# Substitutions in a minibinder against carbon monoxide dehydrogenase

The binder covered a surface of bacterial carbon monoxide dehydrogenase where helices met strands and their connecting loops. The helical side was rich in leucine, isoleucine and methionine, while the strands mixed hydrophobic residues with glycines and lysines.

Target sequence: MKIDGTYAFKAPQDKVWEIFNTVEYLQEALPGCEKLEEVEPGKYDVYLKIGISAVKGKYKGKFEIADPRPPNSYKLIGEGKGLPGFVKGEALIELSTEGEGTLLAYHGDMQVGGLLAGIGQRMIGGISKMMLEQFFKSIEKIVNQKGNIGG

The starting design was a 78-residue minibinder with three helices: SYSPKQMILAIALFLLVFAEVTEGDDDGEYGISKKQAIKRGKAVLKQIDKEFKGQDDDEFVQDMRLLARKVIKFYRSQ

Structure prediction before any mutation:
């Protein structure tokens, strides 16, 4: 299943890249993230605590940032896996300067299996795009908060 | 275009699929028992029915309900 889109940041490309390359800021941007741990260069364990209603609990996942070409591009690789099913995905992330801001373009592919095949596949495309948009909005908020400090 | 409530509940269903299931009734820090997975699946289904009452024609709500029932059925068969 293909997943692609764009997001326009109102910040310079080097600043956007710096935020993506900083573990503390990534942890701040991830919803519910209790801990983001780089276990090897570019490889992360993500620890989430969800405290809302019926979904209260602790969860973990994994992702990798590979083939970085600062400040232009990298590959994002992630997966969620359990006994009933799995999701695996990879995307090329490209930054380019657009006026005084930065255009992020992503193009990738996701695979789902087990219980998630069919209905889960229909749902995950929309969920993934919305989660990415929320993540990018959080990154932009951090960039704006830090824009006068790291300058 | 999904609401924050639709997002949270859909994510919850996916998290139940990805949860590390422990044997017996023992919980790990980031694992759950089969009984807890069923209980949380039922709780998510009830929350969907509560939050989206009167929206039975919404395709995303229909998909969430169906996935919740499949998750519960899967863990019951284990």
């Amino acid at each position: 299943m293909k997943i692609d889109g764009t997001y326009a940041f109102k910040a310079p490309q080097d600043k956007v890249w710096e935020i993506f390359n900083t573990v503390e800021y990534l942890q701040e941007a991830l919803p519910g993230c209790e801990k983001l741990e780089e276990v090897e260069p570019g490889k992360y364990d993500v620890y989430l605590k969800i405290g809302i209603s019926a979904v209260k609990g602790k969860y973990k996942g994994k992702f990798e940032i590979a083939d970085p070409r600062p400040p232009n591009s990298y590959k994002l690789i992630g997966e969620g896996k359990g006994l009933p099913g799995f999701v695996k995905g990879e995307a090329l992330i490209e930054l380019s300067t657009e006026g005084e801001g930065t255009l992020l373009a992503y193009h990738g592919d996701m695979q789902v299996g087990g219980l998630l095949a069919g209905i889960g596949q229909r749902m995950i495309g929309g969920i993934s795009k919305m989660m990415l948009e929320q993540f990018f909005k959080s990154i932009e908020k951090i960039v704006n908060q830090k824009g006068n400090i790291g300058g | 275009s999904y609401s924050p409530k639709q997002m949270i509940l859909a994510i919850a269903l996916f998290l139940l699929v990805f949860a590390e299931v422990t044997e017996g009734d023992d919980d790990g820090e980031y694992g759950i028992s089969k009984k807890q997975a069923i209980k949380r699946g039922k709780a998510v289904l009830k929350q969907i029915d509560k939050e989206f009452k009167g929206q039975d024609d919404d395709e995303f709500v229909q998909d969430m309900r169906l996935l919740a029932r499949k998750v519960i059925k899967f863990y019951r068969s284990q």

All structures and binding outcomes here were computed, not measured, and may be mistaken. Each mutant was made from and compared with the parent, meaning the best design up to that point. Substitutions always refer to the binder.

## Y2L and F14M

Once Y2L and F14M were made, the predicted interaction with the target stayed about as strong as the parent's. Loop residue 2 kept target M130 and exchanged G126 for I127. In helix 1, F14 had packed on target L116, M123, I124 and I127, whereas methionine reached only L116 and I124. Both replacements were hydrophobic, which may explain why this nonpolar patch accepted the pair.

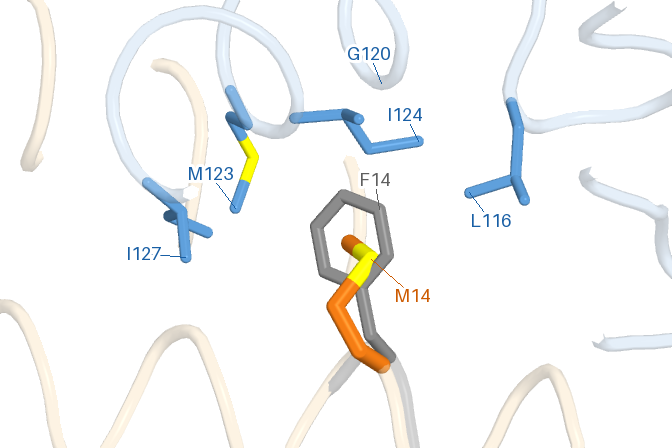
F14M beside target L116, M123, I124 and I127, with the old side chain gray, the new one orange and target residues blue. Throughout, dashed lines are the polar contacts of just the one model drawn; a bond that most other predictions lack is treated as absent in the text.

## F14V and L66R

The F14V and L66R mutant, set against the parent, was predicted to bind about equally well. The small valine retained only target I124. In helix 3, R66 still lay against target I119 but brought its positive charge near target R122. Binder L13 picked up target M123, and binder L67 and F74 reached target L115, perhaps offsetting these drawbacks and the loss of binder R40's hydrogen bond.

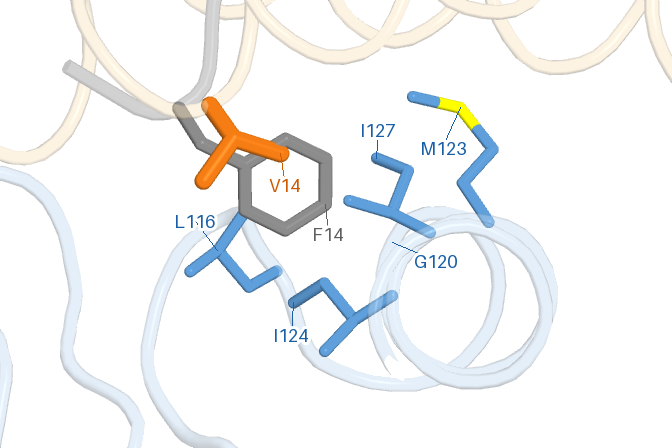
F14V with target L116, M123, I124 and I127.

## L67F

Modelled in complex with the target, the L67F mutant seemed no different as a binder. This helix 3 leucine had packed on target L116 and M123, and the ring added I119. However, binder F14 and F18 lost target L116, and target L115 passed from binder K70 to F74. The larger side chain appeared to redistribute the packing without improving it, and the substitution was not kept.

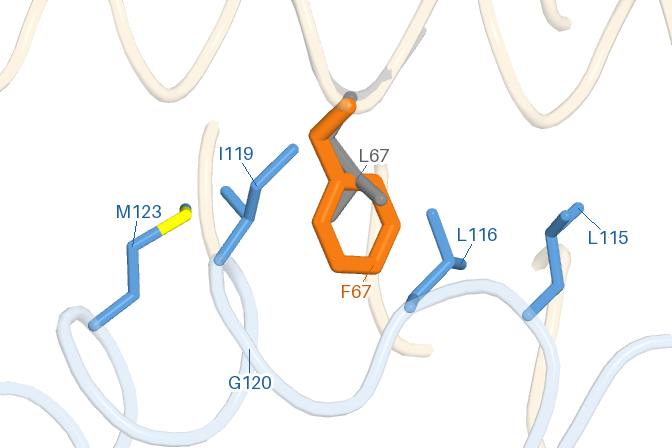
L67F among target L115, L116, I119 and M123.

## L66V

The L66V mutant was no different from the parent in predicted binding. Valine met target I119 just as leucine had, although binder V17 lost target G85. Since arginine had also reached I119, this position seemed to ask little of its side chain.

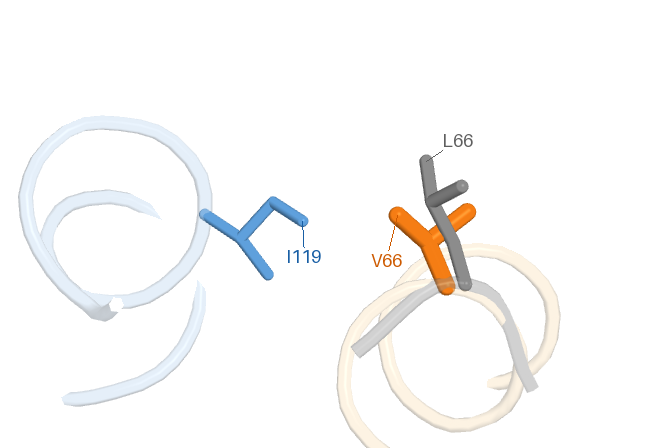
L66V next to target I119.

## R40M

R40M was expected to leave the strength of the complex essentially unchanged. In helix 2, arginine had hydrogen bonded to the backbone of target K56. Methionine could not make that bond and packed on target V55 instead, so a nonpolar contact may have compensated for a polar one.

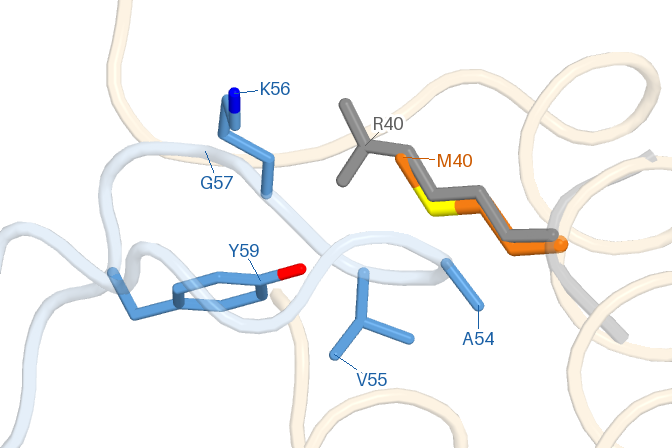
R40M alongside target A54, V55, K56 and G57.

## L15F

With L15F in place, the modelled interaction was preserved at about the parent's level. This helix 1 position kept target I50 and Y59 and extended to L48, while binder F14 lost target L116. There was apparently room for a ring, but no net benefit from it.

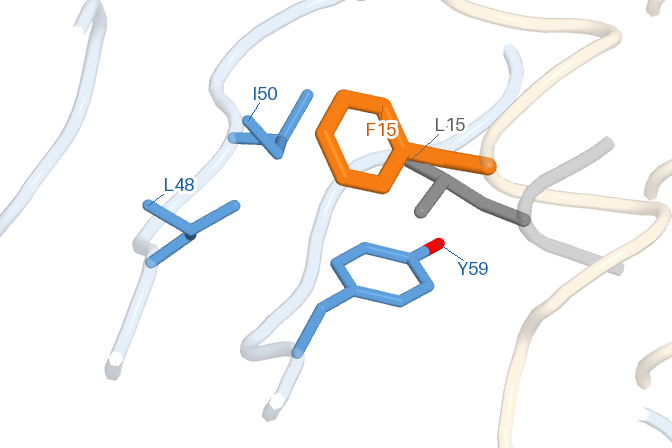
L15F with target L48, I50 and Y59.

## E29Y

Set against the parent, the E29Y mutant was an equivalent binder in the prediction. Glutamate and tyrosine alike only grazed target K58 from this loop position. Such a marginal contact probably left little for either a charge or a ring to contribute.

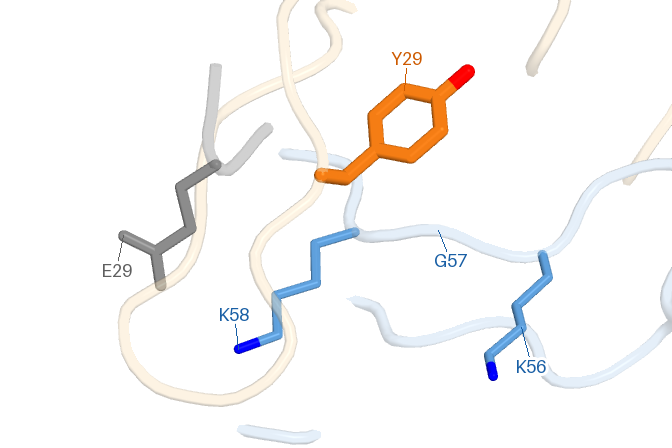
E29Y near target K56, G57 and K58, with the old binder superimposed on the new pose.

## L67R

The L67R mutant, modelled with the target, appeared to be a weaker binder. Leucine had rested on target L116 and M123, but the mutant could not be placed reliably, so its contacts were unknown. A plausible cause was the cost of burying a charge in a hydrophobic patch that had accepted both leucine and phenylalanine.

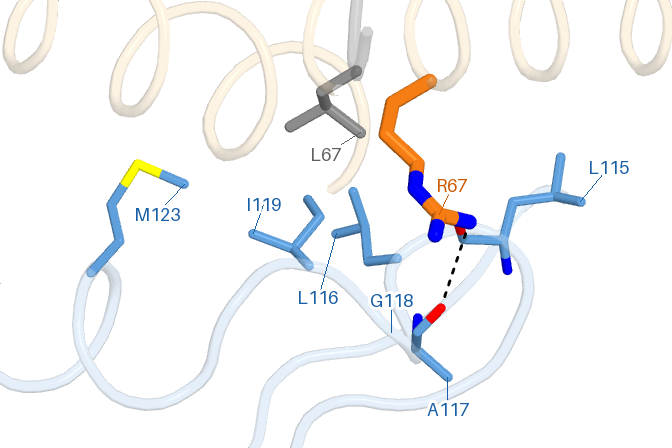
L67R with target L115, L116, I119 and M123.

## V71L

The V71L mutant was predicted to be a stronger binder than the parent. From helix 3, valine had scarcely reached target L115, whereas leucine packed on both L115 and P84. Binder E29 also gained contact with target K58. The longer side chain probably filled a nonpolar gap between the target's loop and helix, and this mutant became the parent.

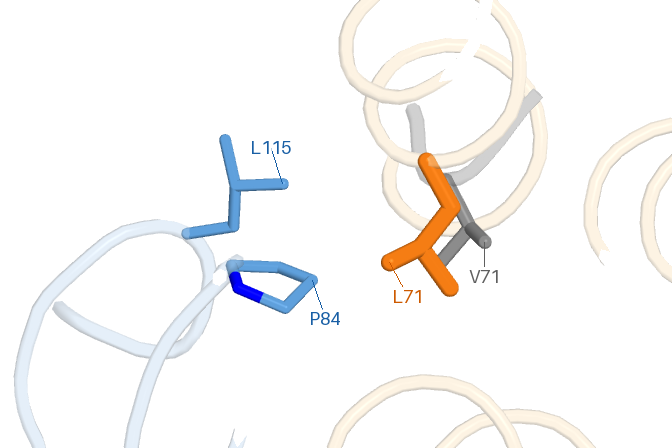
V71L with target P84 and L115.

## L15A

L15A was expected to make little difference to the stability of the complex. Alanine gave up target I50 but stayed against Y59, which binder Y30 now touched as well. Together with L15F, this suggested that position 15 tolerated a wide range of nonpolar sizes.

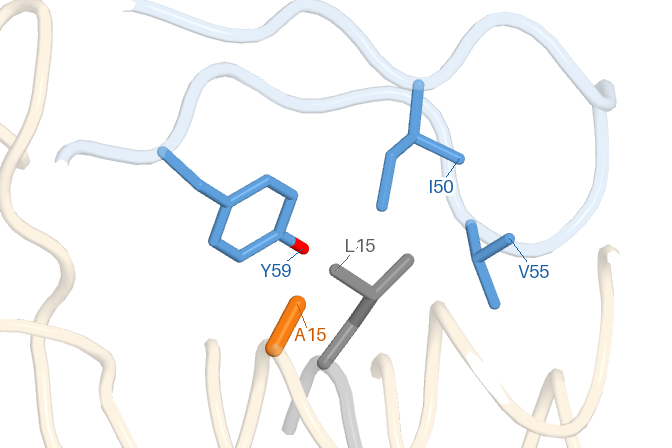
L15A beside target I50, V55 and Y59.

## F18R and D63P

Once F18R and D63P were made, the predicted interaction was undermined. In the parent, F18 of helix 1 lay against target G80, K81, F86, V87 and L116, while D63 of helix 3 packed on target I119 and M123 and formed a salt bridge with R122. The mutant had no dependable pose. Arginine could have been ill suited to the ring's largely nonpolar site, and proline removed a charge and could have distorted the helix. Their effects could not be separated.

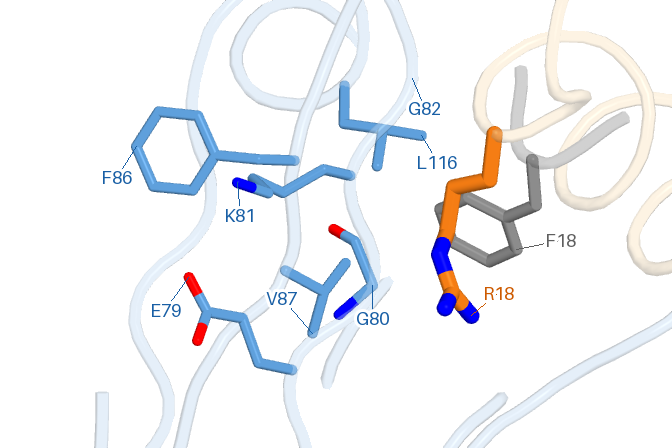
F18R with target G80, K81, F86, V87 and L116.

## A19I and R40Q

The A19I and R40Q mutant, compared with the parent, was predicted to be a far stronger binder. Loop residue 19 had touched target Y59, and isoleucine added G57. Glutamine at 40 kept target V55 and the hydrogen bond to the K56 backbone, gave up a hydrogen bond to Y59, and added packing on A54.

Nearby, binder E20 formed a backbone-to-backbone hydrogen bond with target K58, binder A12 reached target I52, and binder F18 reached target Y59. Binder E29 lost its packing and salt bridge with target K58. A closer fit along the target strand may have outweighed that loss, though neither substitution could be credited alone. Both were carried forward.

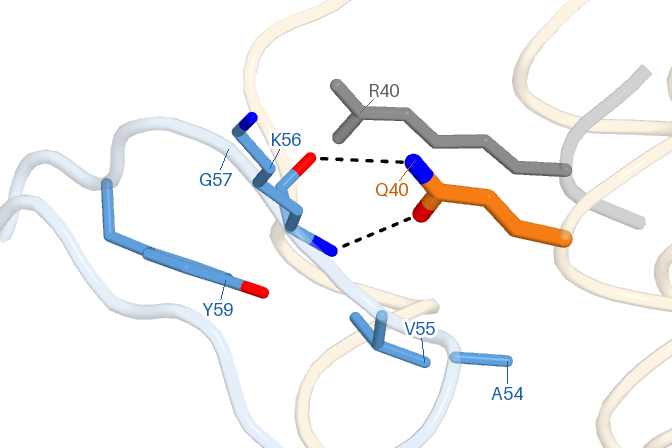
R40Q against target A54, V55, K56 and Y59.

## L71K

In the modelled complex, the L71K mutant seemed a far weaker binder. Lysine abandoned target P84 and L115 and only brushed L116. The whole binder shifted, with its A10 leaving target I127, its A12 leaving I52, and its F14 exchanging L116 for V87, G120 and I124. Taken with V71L, this suggested that position 71 needed hydrophobicity as well as reach.

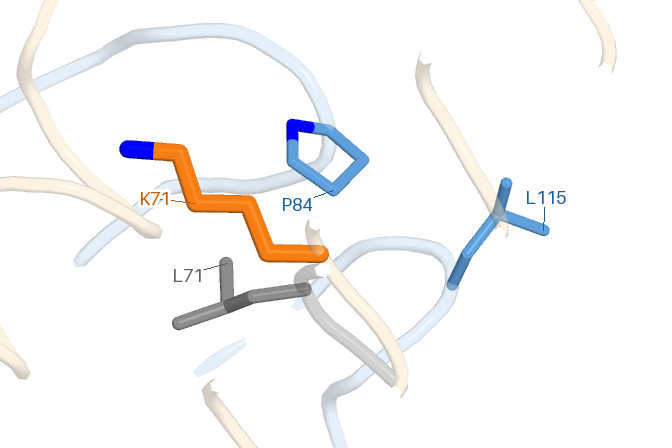
L71K with target P84 and L115.

## M7Y

The M7Y mutant matched the parent in predicted binding. Tyrosine packed on target M130 from helix 1, as methionine had, so either large side chain seemed adequate. Elsewhere, binder L15 and I19 lost target Y59, and I19 picked up target I50 and V55, with no evident net effect.

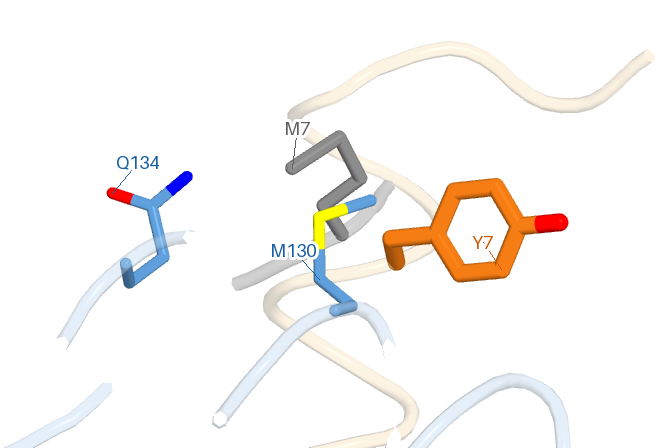
M7Y near target M130 and Q134.

## L67F

L67F, now made in the parent carrying A19I, R40Q and V71L, was expected to strengthen the complex. Here leucine had touched target L116 and I119, and phenylalanine added L115 and M123, while binder D63 lost target I119. Unlike in the starting design, the ring did not cost binder F14 and F18 their contact with target L116. Its value therefore seemed to depend on the surrounding interface. This mutant became the parent.

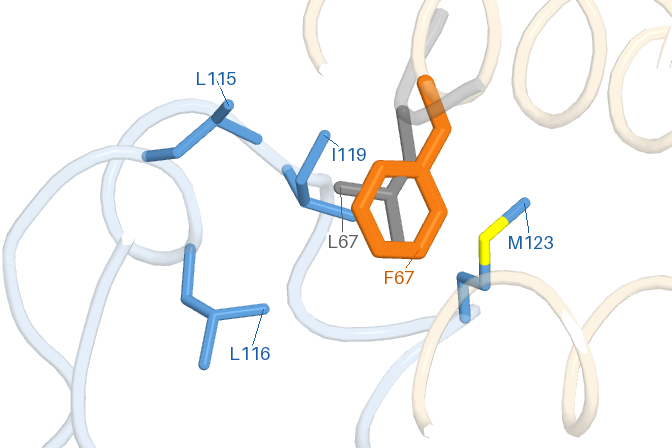
L67F with target L115, L116, I119 and M123.

## E20A

After E20A, the computed interaction with the target was weakened. The backbone hydrogen bond from this loop residue to target K58 survived, but side-chain packing on that lysine was lost. Glutamate may have offered both a longer contact surface and a complementary charge. Helix 1 contacts also rearranged, with binder M7 and I11 leaving target I127, so the cause may not have been purely local.

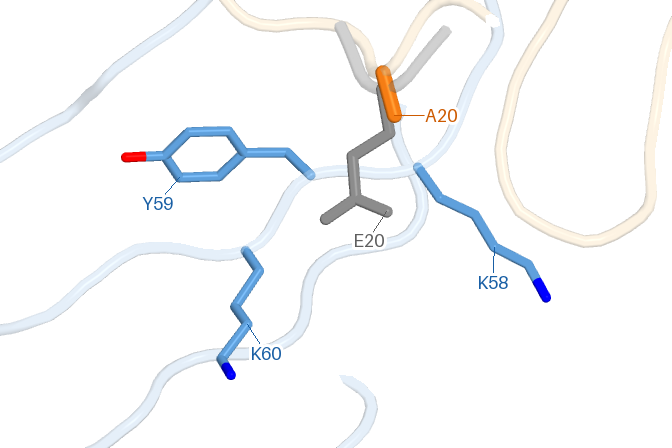
E20A alongside target K58, Y59 and K60.

## A12V

Set against the parent, the A12V mutant was a far weaker binder in the prediction. Alanine in helix 1 had fitted against target I52 and V55, whereas valine met I50 and V55. Binder I8 gained target G51 and I52, but binder M7 and I11 lost target I127, and binder F14 lost L116. The branched side chain was probably too bulky for this close approach and disturbed the seating of the helix.

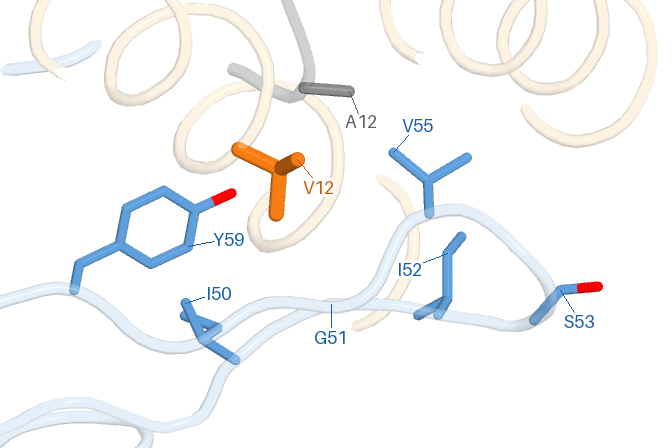
A12V among target I50, I52 and V55.

## Y75V

Modelled with the target, the Y75V mutant appeared to bind far more weakly. Tyrosine near the end of helix 3 had packed on target P84, while valine made no persistent contact. Binder F18 also lost target Y59 and K81, and binder M7 lost I127. Aromatic rings pack well on proline, and this one may have steadied the wider interface.

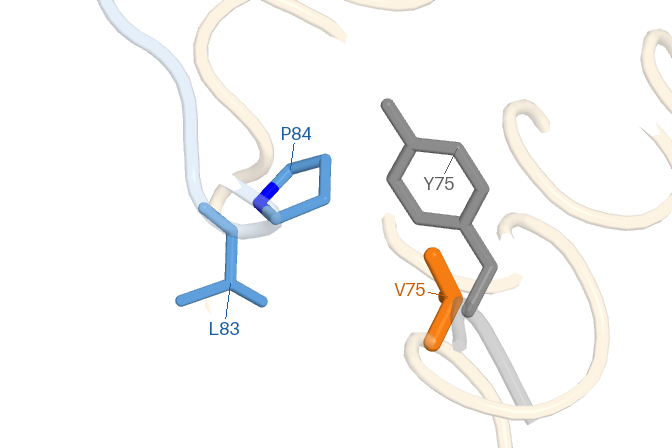
Y75V beside target L83 and P84.

## The final design and what the target wants

The best design carried A19I, R40Q, L67F and V71L. It was predicted to bind far better than the starting design, with a confidently modelled interface.

Final sequence: SYSPKQMILAIALFLLVFIEVTEGDDDGEYGISKKQAIKQGKAVLKQIDKEFKGQDDDEFVQDMRLFARKLIKFYRSQ

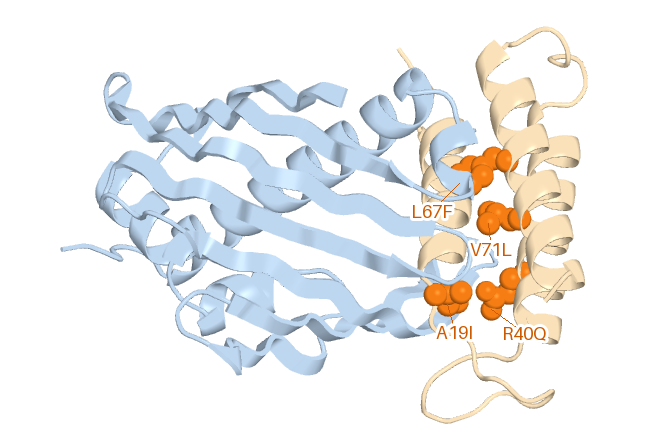
The whole final complex, with the target pale blue, the binder pale orange and the side chains that differ from the start shown as orange spheres.

The predictions favored hydrophobic coverage of the target's P84 loop and its L115 to M123 stretch. On the binder, that meant leucine at 71, the tyrosine ring at 75 and, once the other substitutions were present, phenylalanine at 67. Binder F18 sat against target Y59, F86, V87 and L116, and binder D63 paired with target R122, although these two were only ever changed together.

Along the target strand from V55 to Y59, the models favored binder I19 and Q40 as a pair, with hydrogen bonds to the target backbone and binder E20 lying against target K58. Binder position 12 did best as a small alanine against target I52 and V55. Binder positions 2, 7, 14, 15, 29 and 66 tolerated the replacements tried, without a predicted gain.

The predictions argued against positive charge at binder positions 67 and 71, added bulk at 12, shortened side chains at 20 and 75, and the combination of arginine at 18 with proline at 63.